The target is a CobQ/CobB/MinD/ParA nucleotide binding domain-containing protein from Acinetobacter.

Target sequence: MTKYISLLQLKGGAGKSTIACNLAGYFLSKNKSVLGIDADMQQGTMYAWSTTFEHPKYKYEGVRTLDELLKVLQEADDKYDIVITDLPPRLADMARSSLIFSDLILLPVPISSPDVWAAGDIAPLVEQAKKEKDIKLRIVWNKFKSTSRKEQLKQETKEYLGHDDIKQTISDYVAYSDVIGMGTWVGAHSHQKAKAEFIKFGNEISKLIK

Starting antibody Fv, with heavy (HC) and light (LC) chains each numbered sequentially: VH: QVQLQESGPGLVKPSETLSLTCTVSGFSVSSAYSHWVRQAPGKGLEWLGVIRSDRSTDYNTPFTSRLTISVDTSKNQFSLKLSSVTAADTAVYYCARNDRSTIGHWGQGTLVTVSS VL: EIVLTQSPDFQSVTPKEKVTITCRASQSVSISLHWYQQKPDQSPKLLIKHAFLLESGIPSRFSGSGSGTDFTLTINSLEAEDAATYYCQQTFSSIWTFGQGTKLEIK

Structure prediction before any mutation:
């Protein structure tokens, strides 16, 4: 059964596309077929990675409109093990459609910016979608350093957003951006700490969508 | 494989409470959205309500004062109670499971007749 | 409450014809509109989910289209086994509703 993972960020620069690409690499390493849907094509990261990354079980689709997104989602069902959708930062229509199909929504949040919470339009969309379908939403703490101040901001942000989180945080390692340019994923990189933490993150994601 | 089976009395007297149980296998009732739908003889489908994984409920507007949906996790069951029944409540009652925002698994249905 | 109005209520059809059933919602339901088939003395069977997605095991002669308020179920080449009652259903609101049903019979 096809599992749908959507990435949505409240603020640009939260690392959404980088996480999407590495997560595709993770599932491919588990011999899963992966469709990457790029609904944030102006950003360019997923497109660039997809043109250099080669794997026989990976396919890229770029979408610009709701109609394109719905067609790709319909065609993906029972054709891929995993669908990863990289959503644009602003959207009622595309976000809603991805939520209807989503099994898991990942919400990357940088700890240092409480004013990203002003994009709180996501909470009504998620609550309405949960009336219709059992959807999991998880905060992803990206570019994280564990300090007393950052742990307090993390807790305050979590309480404000009102969502559960992925326990494994993602550190601010250069390896994550390096692999995008290299056309690979962090699991194939020499940086052992980045590799280990992202595999643990991917394992947590895999358990949530089972 | 997912299976749902309705059980309960087939005959209920007017003004009494209609009580049905759905026994579930192949999934946990505590992690699923569970629905009741009914169909009066010769009529269309009528959604009654839902109990969600967080135990929140929503009931169709005509039933908000009479309907209770509940879950018993120890027996992997969910239940329907409809109070103050009349002949208009005579119907086949289906229990059902939410599958990706849609009802993909239905019980066989059980006829409940409201009659003196 | 979101009211779903199906058209027609009843249709007598010849095998191999194209059949179209419509469902109109009283307000937008986005793509949260689904189609069920029910044969006599059977539980309903899901045909189309999210306006256009064909459920696994359903013949490709069935298709769905629409978004917002106007939706269509199409049977491109009717088979005798397609004689049934068809219901649309919305799941957009917290209160779910069904259309009144469309009965198809074979001439």
């Amino acid at each position: 059964m096809t599992k749908y993972i959507s990435l949505l960020q409240l603020k640009g620069g939260a690392g959404k596309s980088t996480i999407a690409c590495n997560l595709a690499g993770y599932f491919l390493s588990k011999n899963k077929s992966v469709l990457g849907i790029d609904a944030d094509m102006q950003q360019g990261t997923m497109y660039a990675w997809s043109t250099t990354f080669e794997h026989p079980k990976y396919k890229y689709e770029g979408v610009r409109t709701l109609d394109e997104l719905l067609k790709v989602l319909q065609e993906a069902d029972d054709k891929y093990d995993i669908v990863i959708t990289d959503l644009p930062p602003r959207l009622a229509d595309m976000a809603r459609s991805s939520l209807i199909f989503s099994d898991l929504i990942l919400l990357p949040v940088p700890i240092s910016s409480p004013d990203v919470w002003a994009a709180g339009d996501i909470a009504p969309l998620v609550e309405q979608a949960k009336k219709e379908k059992d959807i999991k939403l998880r905060i992803v703490w990206n570019k994280f350093k564990s300090t007393s101040r950052k742990e307090q901001l993390k807790q305050e942000t979590k309480e404000y957003l009102g969502h559960d989180d992925i326990k494994q945080t993602i550190s601010d390692y250069v390896a994550y951006s390096d692999v995008i340019g290299m056309g690979t994923w962090v699991g194939a990189h020499s940086h052992q700490k980045a590799k280990a933490e992202f595999i643990k993150f991917g394992n947590e994601i895999s358990k949530l969508i089972k | 494989q997912v299976q749902l089976q309705e059980s309960g009395p087939g005959l209920v007297k007017p003004s009494e409470t209609l009580s049905l149980t759905c026994t579930v296998s192949g999934f946990s009732v505590s992690s699923a959205y569970s629905h009741w739908v009914r169909q009066a003889p010769g009529k269309g489908l009528e959604w009654l309500g839902v109990i969600r994984s967080d135990r929140s409920t929503d009931y169709n507007t005509p039933f908000t004062s009479r309907l209770t949906i509940s879950v018993d996790t120890s027996k992997n069951q969910f239940s329907l109670k409809l109070s103050s029944v009349t002949a208009a409540d005579t119907a086949v009652y289906y229990c059902a499971r939410n599958d990706r925002s849609t009802i993909g698994h239905w019980g066989q249905g059980t006829l409940v007749t409201v009659s003196s | 409450e979101i009211v779903l109005t199906q058209s027609p209520d009843f249709q007598s059809v010849t095998p191999k014809e194209k059949v179209t059933i419509t469902c109109r919602a009283s307000q937008s339901v986005s793509i949260s509109l689904h189609w069920y088939q029910q044969k006599p003395d059977q539980s309903p069977k899901l045909l189309i989910k999210h306006a256009f997605l064909l459920e696994s095991g359903i013949p490709s002669r069935f298709s769905g289209s629409g978004s917002g308020t106007d939706f269509t179920l199409t049977i491109n080449s009717l088979e005798a086994e397609d004689a049934a009652t068809y219901y649309c259903q919305q799941t957009f609101s917290s209160i779910w509703t069904f259309g009144q049903g469309t009965k198809l019979e074979i001439k």

Nothing here was measured: every structure and every effect on binding is a computed prediction.

## Variant 1: CDR-L2

LC His50Gly/Phe52Leu is predicted to bind far better than the start and becomes the incumbent. The starting antibody has no reliable placement on the target, whereas this one settles with LC Leu52 against target Leu70, pairing two aliphatic side chains on a helix surface. LC Gly50 makes no lasting contact. This comparison alone cannot divide the credit.

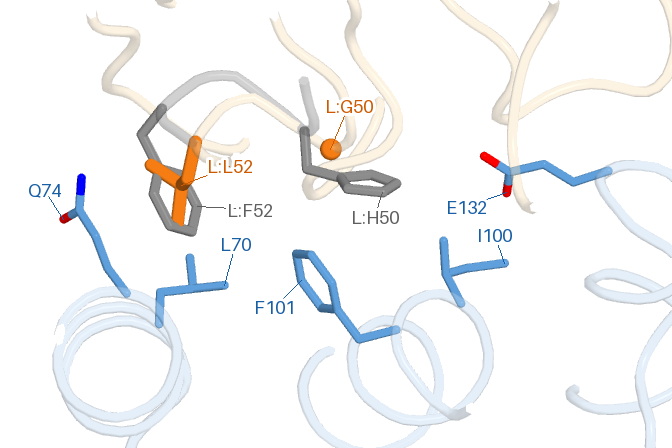
LC His50Gly/Phe52Leu, with old side chains gray, new ones orange, and target Leu70, Gln74, Ile100, Phe101 and Glu132 blue. These views use one predicted model apiece and draw its polar contacts as dashes; the discussion ignores those that don't recur across predictions.

## Variant 2: LC position 52

LC Leu52Phe is strongly disfavored by the calculation. The packing on target Leu70 disappears, along with any well-defined complex. Leucine therefore matters, and LC Gly50 is insufficient by itself. Both side chains are hydrophobic, so the difference probably lies in shape, with a rigid ring fitting less well than a branched chain.

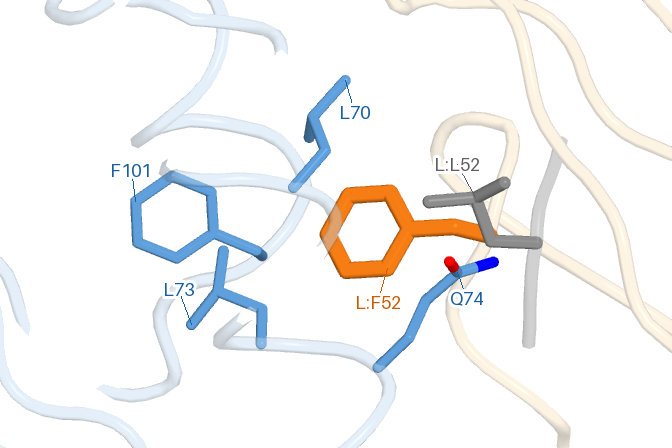
LC Leu52Phe beside target Leu70, Leu73, Gln74 and Phe101.

## Variant 3: CDR-H1 and CDR-L1

Predicted affinity is much lower for HC Tyr33Gln/LC Ile31Phe. In the incumbent, HC Tyr33 hydrogen-bonds to the backbone of target Lys130 and Lys133 and lies against Glu132 through Asp134. LC Ile31 touches target Leu70, Ser97 and Phe101. The variant cannot be placed reliably, perhaps because glutamine lacks the broad ring or because phenylalanine crowds its neighbors.

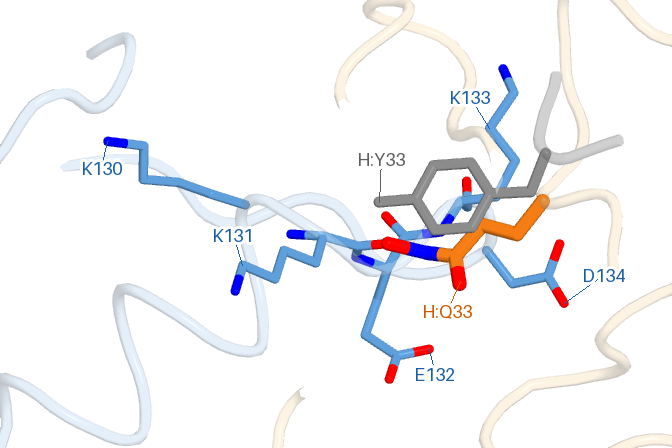
HC Tyr33Gln beside target Lys130 through Asp134.

## Variant 4: CDR-L1 and CDR-L3

LC Ile31Met/Thr91Trp is expected to hurt greatly, and no clear binding mode remains. LC Thr91 ordinarily packs against target Glu132 and hydrogen-bonds to it, in a space that may be too small for tryptophan. Methionine also puts a more flexible chain where LC Ile31 meets target Leu70 and Phe101. Either swap could be responsible.

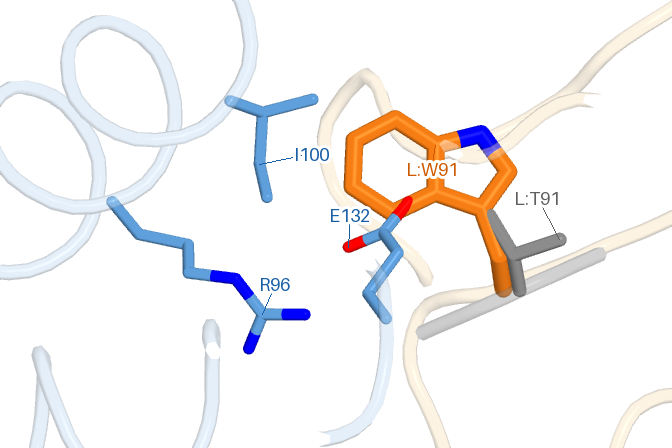
LC Thr91Trp, laid onto the incumbent's pose, with target Arg96, Ile100 and Glu132.

## Variant 5: CDR-H3 and CDR-L3

The calculation heavily disfavors HC Arg100Leu/LC Thr91Gly. Leucine cannot keep the salt bridge from HC Arg100 to target Asp103, and glycine has no hydroxyl to offer target Glu132. Removing two polar links to acidic residues at once may explain why the antibody's position becomes uncertain.

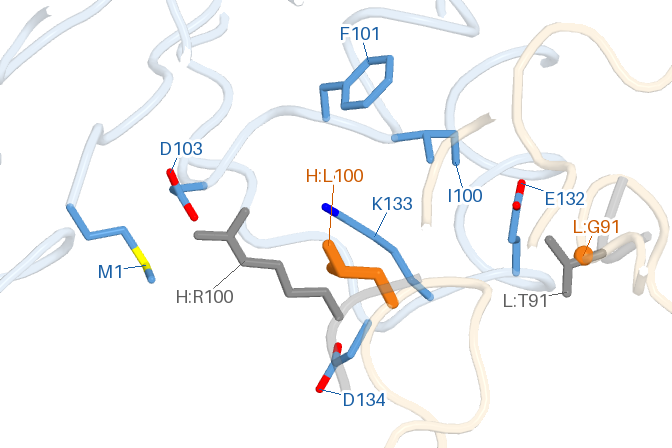
HC Arg100Leu/LC Thr91Gly, laid onto the incumbent's pose, near target Ile100, Phe101, Asp103 and Glu132.

## Variant 6: CDR-H3 and CDR-L2

HC Asn98Gly/LC Leu53Thr is predicted to be very harmful. The incumbent's HC Asn98 hydrogen-bonds to the backbone of target Glu132, while LC Leu53 rests against target Asp77. Glycine removes the amide and may loosen the loop, and threonine offers less nonpolar surface. The variant finds no dependable orientation.

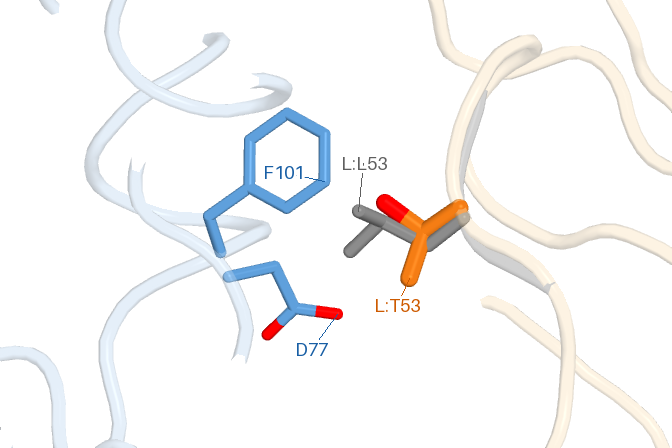
LC Leu53Thr, laid onto the incumbent's pose, with target Asp77 and Phe101.

## Variant 7: CDR-H2 and CDR-L1

With HC Arg52Asn/LC His34Tyr, predicted affinity is far lower and the complex is poorly defined. HC Arg52 had lain along target Lys131 and bonded to its backbone, a reach that asparagine probably lacks. LC His34 only grazes target Glu132, though a larger ring might intrude on that residue's other partners.

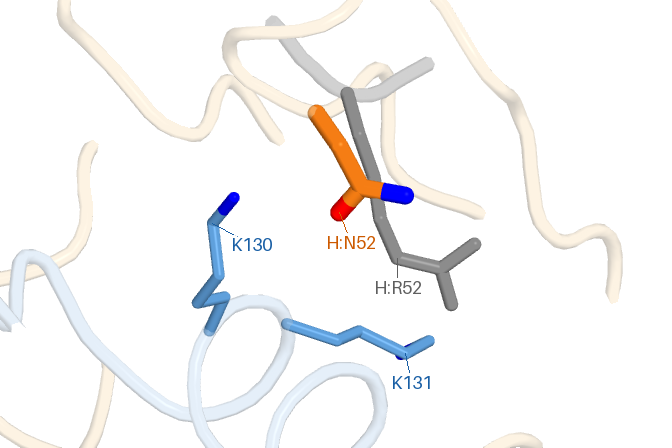
HC Arg52Asn beside target Lys130 and Lys131.

## Variant 8: LC position 32

LC Ser32Tyr is predicted to bind far worse. Serine hydrogen-bonds to target Glu132, and this swap alone leaves the antibody without a convincing placement. Tyrosine also has a hydroxyl, but carries it at the end of a bulky ring, which suggests that the site needs a donor close to the backbone.

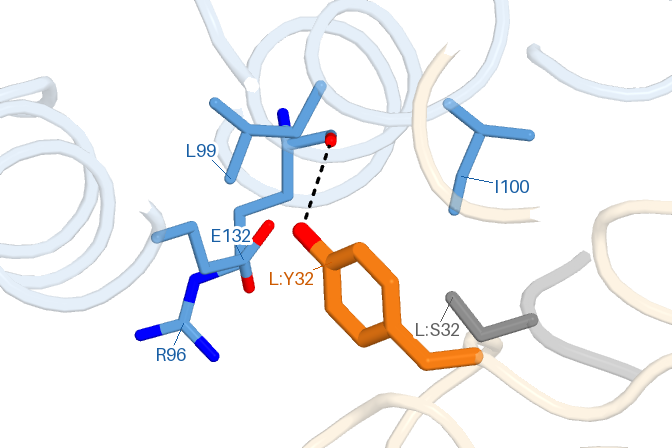
LC Ser32Tyr among target Arg96, Leu99, Ile100 and Glu132.

## Variant 9: CDR-H1 and CDR-L3

HC Tyr33Phe/LC Thr91Asp is expected to hurt severely. Phenylalanine lacks the hydroxyl available for bonding to the target backbone at Lys130 and Lys133. Aspartate replaces a hydrogen-bond partner of target Glu132 with a negative charge that would likely repel it. No reliable complex emerges, and the two effects cannot be separated.

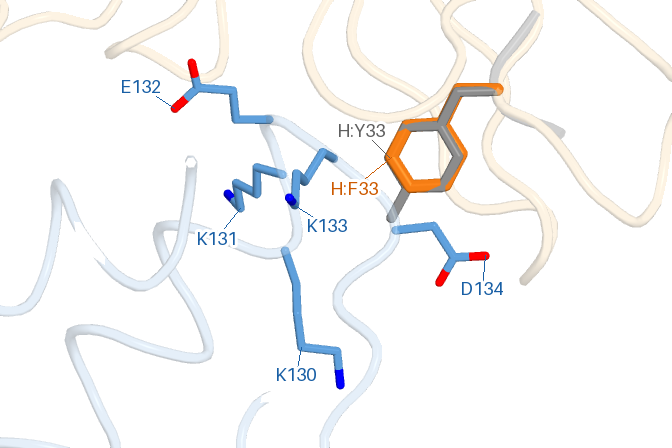
HC Tyr33Phe, laid onto the incumbent's pose, with target Lys130 through Asp134.

## Variant 10: CDR-H1 and CDR-H3

Predicted affinity drops sharply with HC Tyr33Phe/Asn98Gln. Of the tyrosine's contacts, HC Phe33 retains only packing against target Lys133. HC Gln98, one methylene longer than asparagine, loses the bond to the target Glu132 backbone and merely brushes Glu132 and Lys133. LC Trp96 also loses its packing on that glutamate. Recognition of this stretch seems to depend on precisely placed polar groups.

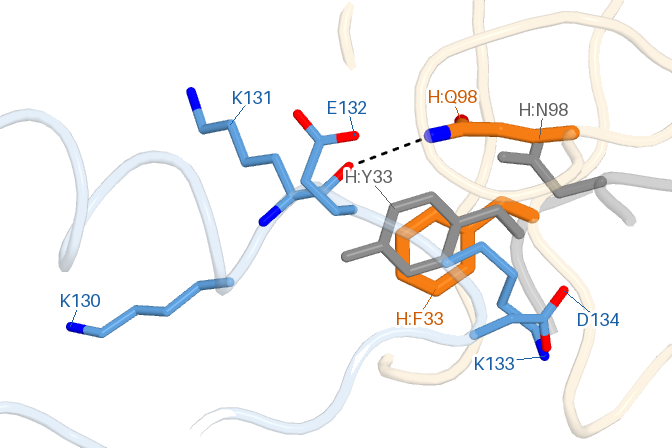
HC Tyr33Phe/Asn98Gln beside target Lys130 through Asp134.

## Variant 11: CDR-L1 and CDR-L2

LC His34Trp/Leu53His is strongly disfavored by the calculation, leaving the binding geometry unresolved. LC His34 has little contact with target Glu132 to lose, so added bulk is a plausible problem, as with tyrosine earlier. Histidine may also be a poor substitute for LC Leu53 against target Asp77.

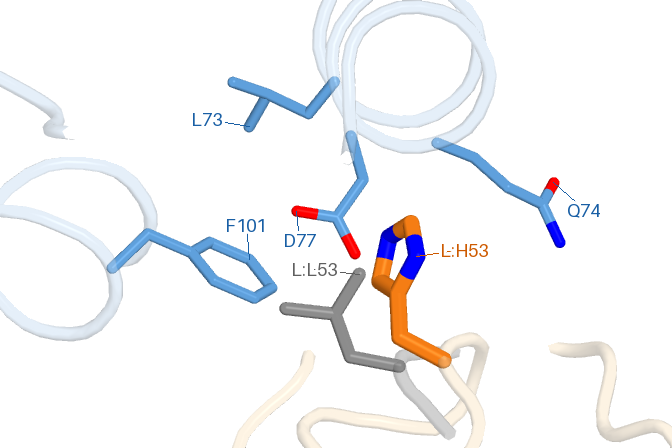
LC Leu53His, laid onto the incumbent's pose, with target Leu73, Gln74, Asp77 and Phe101.

## Variant 12: CDR-H2 and CDR-L3

HC Ser53Thr/LC Ser94Gly is predicted to bind better, and both swaps join the incumbent. Where HC Ser53 hardly reached target Asp134, threonine hydrogen-bonds and packs against it, perhaps aided by its extra methyl group. LC Gly94 gives up serine's packing on target Lys131 and only skims Lys131 and Glu132.

The antibody also shifts. HC Arg100 gains a salt bridge to target Asp77, LC Leu53 meets target Leu70, and LC Leu54 makes a backbone hydrogen bond to target Gln74. Meanwhile, HC Arg52 releases target Lys131 and LC Leu52 leaves target Leu70. The gain may reflect this whole rearrangement.

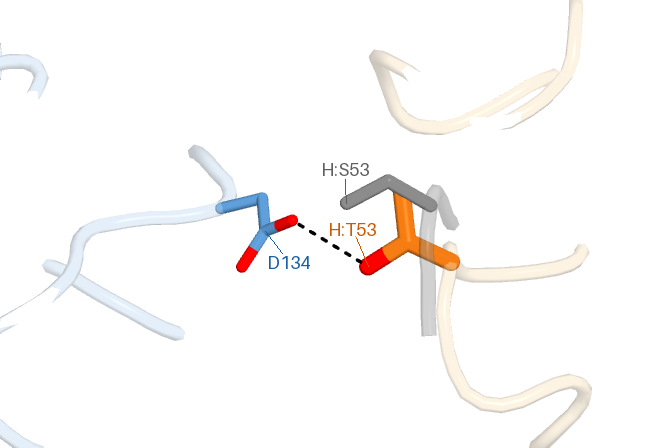
HC Ser53Thr beside target Asp134, with the previous binder laid onto the new pose.

## Variant 13: CDR-H3 and CDR-L1

HC Thr102Glu/LC Ser32Asn is predicted to be very harmful. HC Thr102 had packed against target Ile100, whereas glutamate sits near the like charge of target Asp77. LC Asn32 preserves the hydrogen bond to target Glu132 and adds packing. Repulsion is thus the likelier explanation, although a cost from asparagine cannot be excluded.

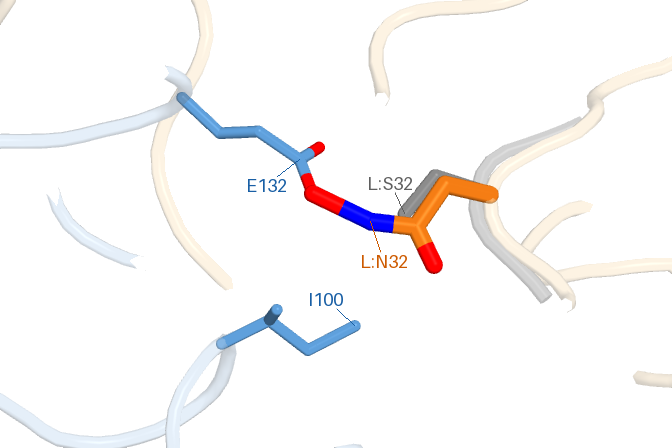
LC Ser32Asn beside target Ile100 and Glu132.

## Variant 14: LC position 50

LC Gly50His is expected to help and is carried forward. Glycine scarcely contacted target Leu70; histidine sets its ring against target Phe101, and LC Leu52 regains its packing on target Leu70. Fuller coverage of this hydrophobic patch probably explains the gain. Since histidine is the starting residue, the result also suggests that leucine supplied the benefit in the first variant.

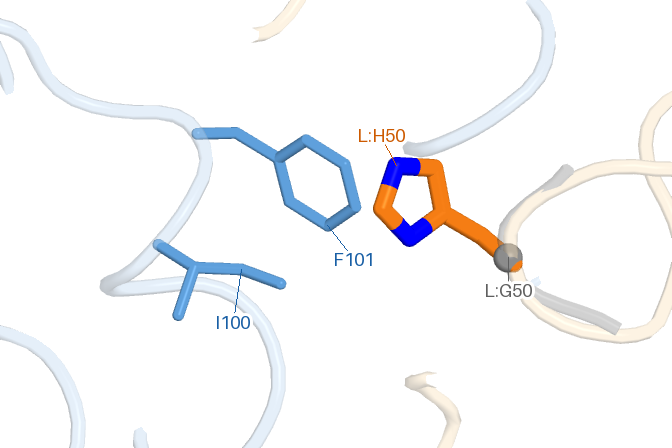
LC Gly50His beside target Ile100 and Phe101.

## Variant 15: CDR-H2 and CDR-L3

Predicted affinity is lower for HC Thr53Asn/LC Ser93Glu. HC Asn53 keeps the hydrogen bond to target Asp134 but loses the packing. LC Glu93 bonds to and packs against target Gln128, which serine only grazed, but LC Phe92 loses its own hold on that residue. HC Arg52 recovers target Lys131, while HC Arg100 approaches the like charge of target Lys3. The new contacts apparently fail to cover these costs.

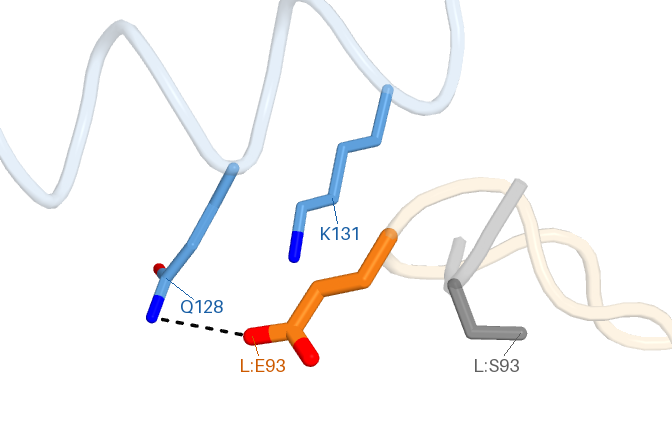
LC Ser93Glu beside target Gln128 and Lys131.

## Variant 16: CDR-H3 and CDR-L3

HC Arg100Ile/LC Gly94Lys is predicted to bind far worse, with no trustworthy placement. In this incumbent, HC Arg100 lies against target Tyr4 and Phe101, rings that the shorter isoleucine may not reach. Lysine at LC position 94 adds bulk and positive charge near target Lys131, which could also contribute.

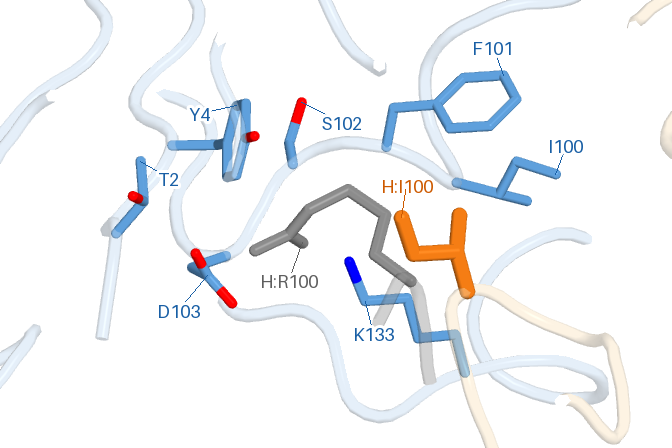
HC Arg100Ile, laid onto the incumbent's pose, near target Tyr4, Phe101 and Asp103.

## Variant 17: CDR-L1 and CDR-L3

The calculation disfavors LC Ser30Asp/Thr91Leu. LC Asp30 turns a marginal contact with target Ser97 into a hydrogen bond and adds a salt bridge to target Arg96. However, LC Leu91 touches target Glu132 without hydrogen-bonding, and LC Leu52 loses its packing on target Asp67 and Leu70. These losses seem to outweigh the gains, though aspartate is untested alone.

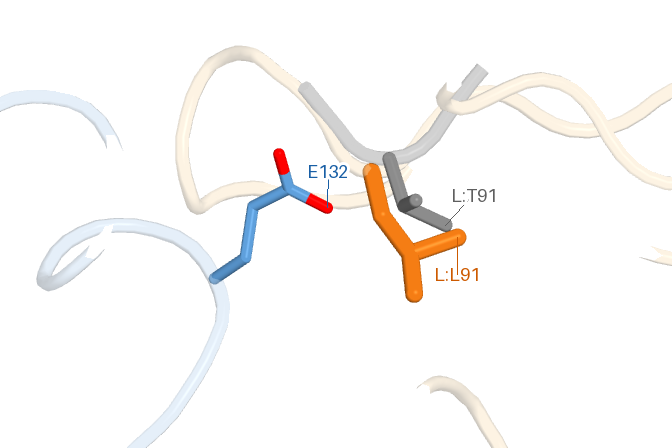
LC Thr91Leu beside target Glu132.

## The resulting design

Variant 14 is predicted to bind best overall, far better than the start and with a confidently modelled interface. Its net swaps are HC Ser53Thr and LC Phe52Leu/Ser94Gly.

Final sequence: VH: QVQLQESGPGLVKPSETLSLTCTVSGFSVSSAYSHWVRQAPGKGLEWLGVIRTDRSTDYNTPFTSRLTISVDTSKNQFSLKLSSVTAADTAVYYCARNDRSTIGHWGQGTLVTVSS VL: EIVLTQSPDFQSVTPKEKVTITCRASQSVSISLHWYQQKPDQSPKLLIKHALLLESGIPSRFSGSGSGTDFTLTINSLEAEDAATYYCQQTFSGIWTFGQGTKLEIK

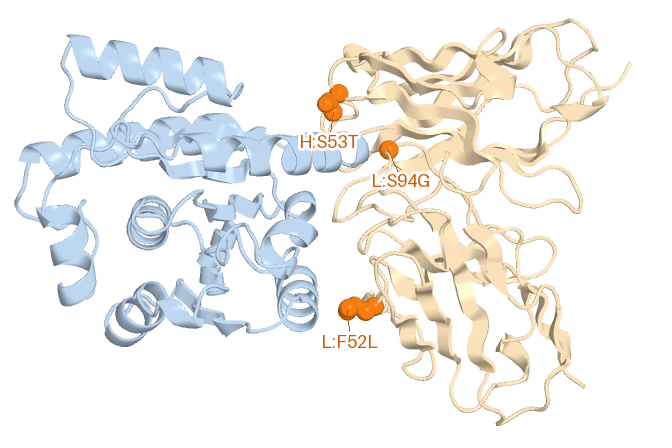
The whole final complex, with the target pale blue, the binder pale orange, and side chains that differ from the start as orange spheres.

## What the target wants

The predictions favor a binder that covers two surfaces. On the hydrophobic patch around target Leu70 and Phe101, they favor leucine over phenylalanine at LC position 52 and histidine over glycine at LC position 50. Aliphatic LC Ile31 and Leu53 complete this packing, while the long HC Arg100 spans target Tyr4 and Phe101.

Along target Gln128 through Asp134, they favor well-placed hydrogen bonds. Target Glu132 is central, engaging the small hydroxyl residues LC Ser32 and Thr91 and, through its backbone, the short amide of HC Asn98. HC Tyr33 supplies a ring and a bond to the target Lys130 backbone, HC Thr53 holds target Asp134, and LC Phe92 meets target Gln128.

The calculations argue against crowding target Glu132, removing its hydrogen-bond partners, or bringing acidic side chains near it or target Asp77. Most of these cautions rest on paired swaps; only the preferences at LC positions 32, 50 and 52 are tested singly.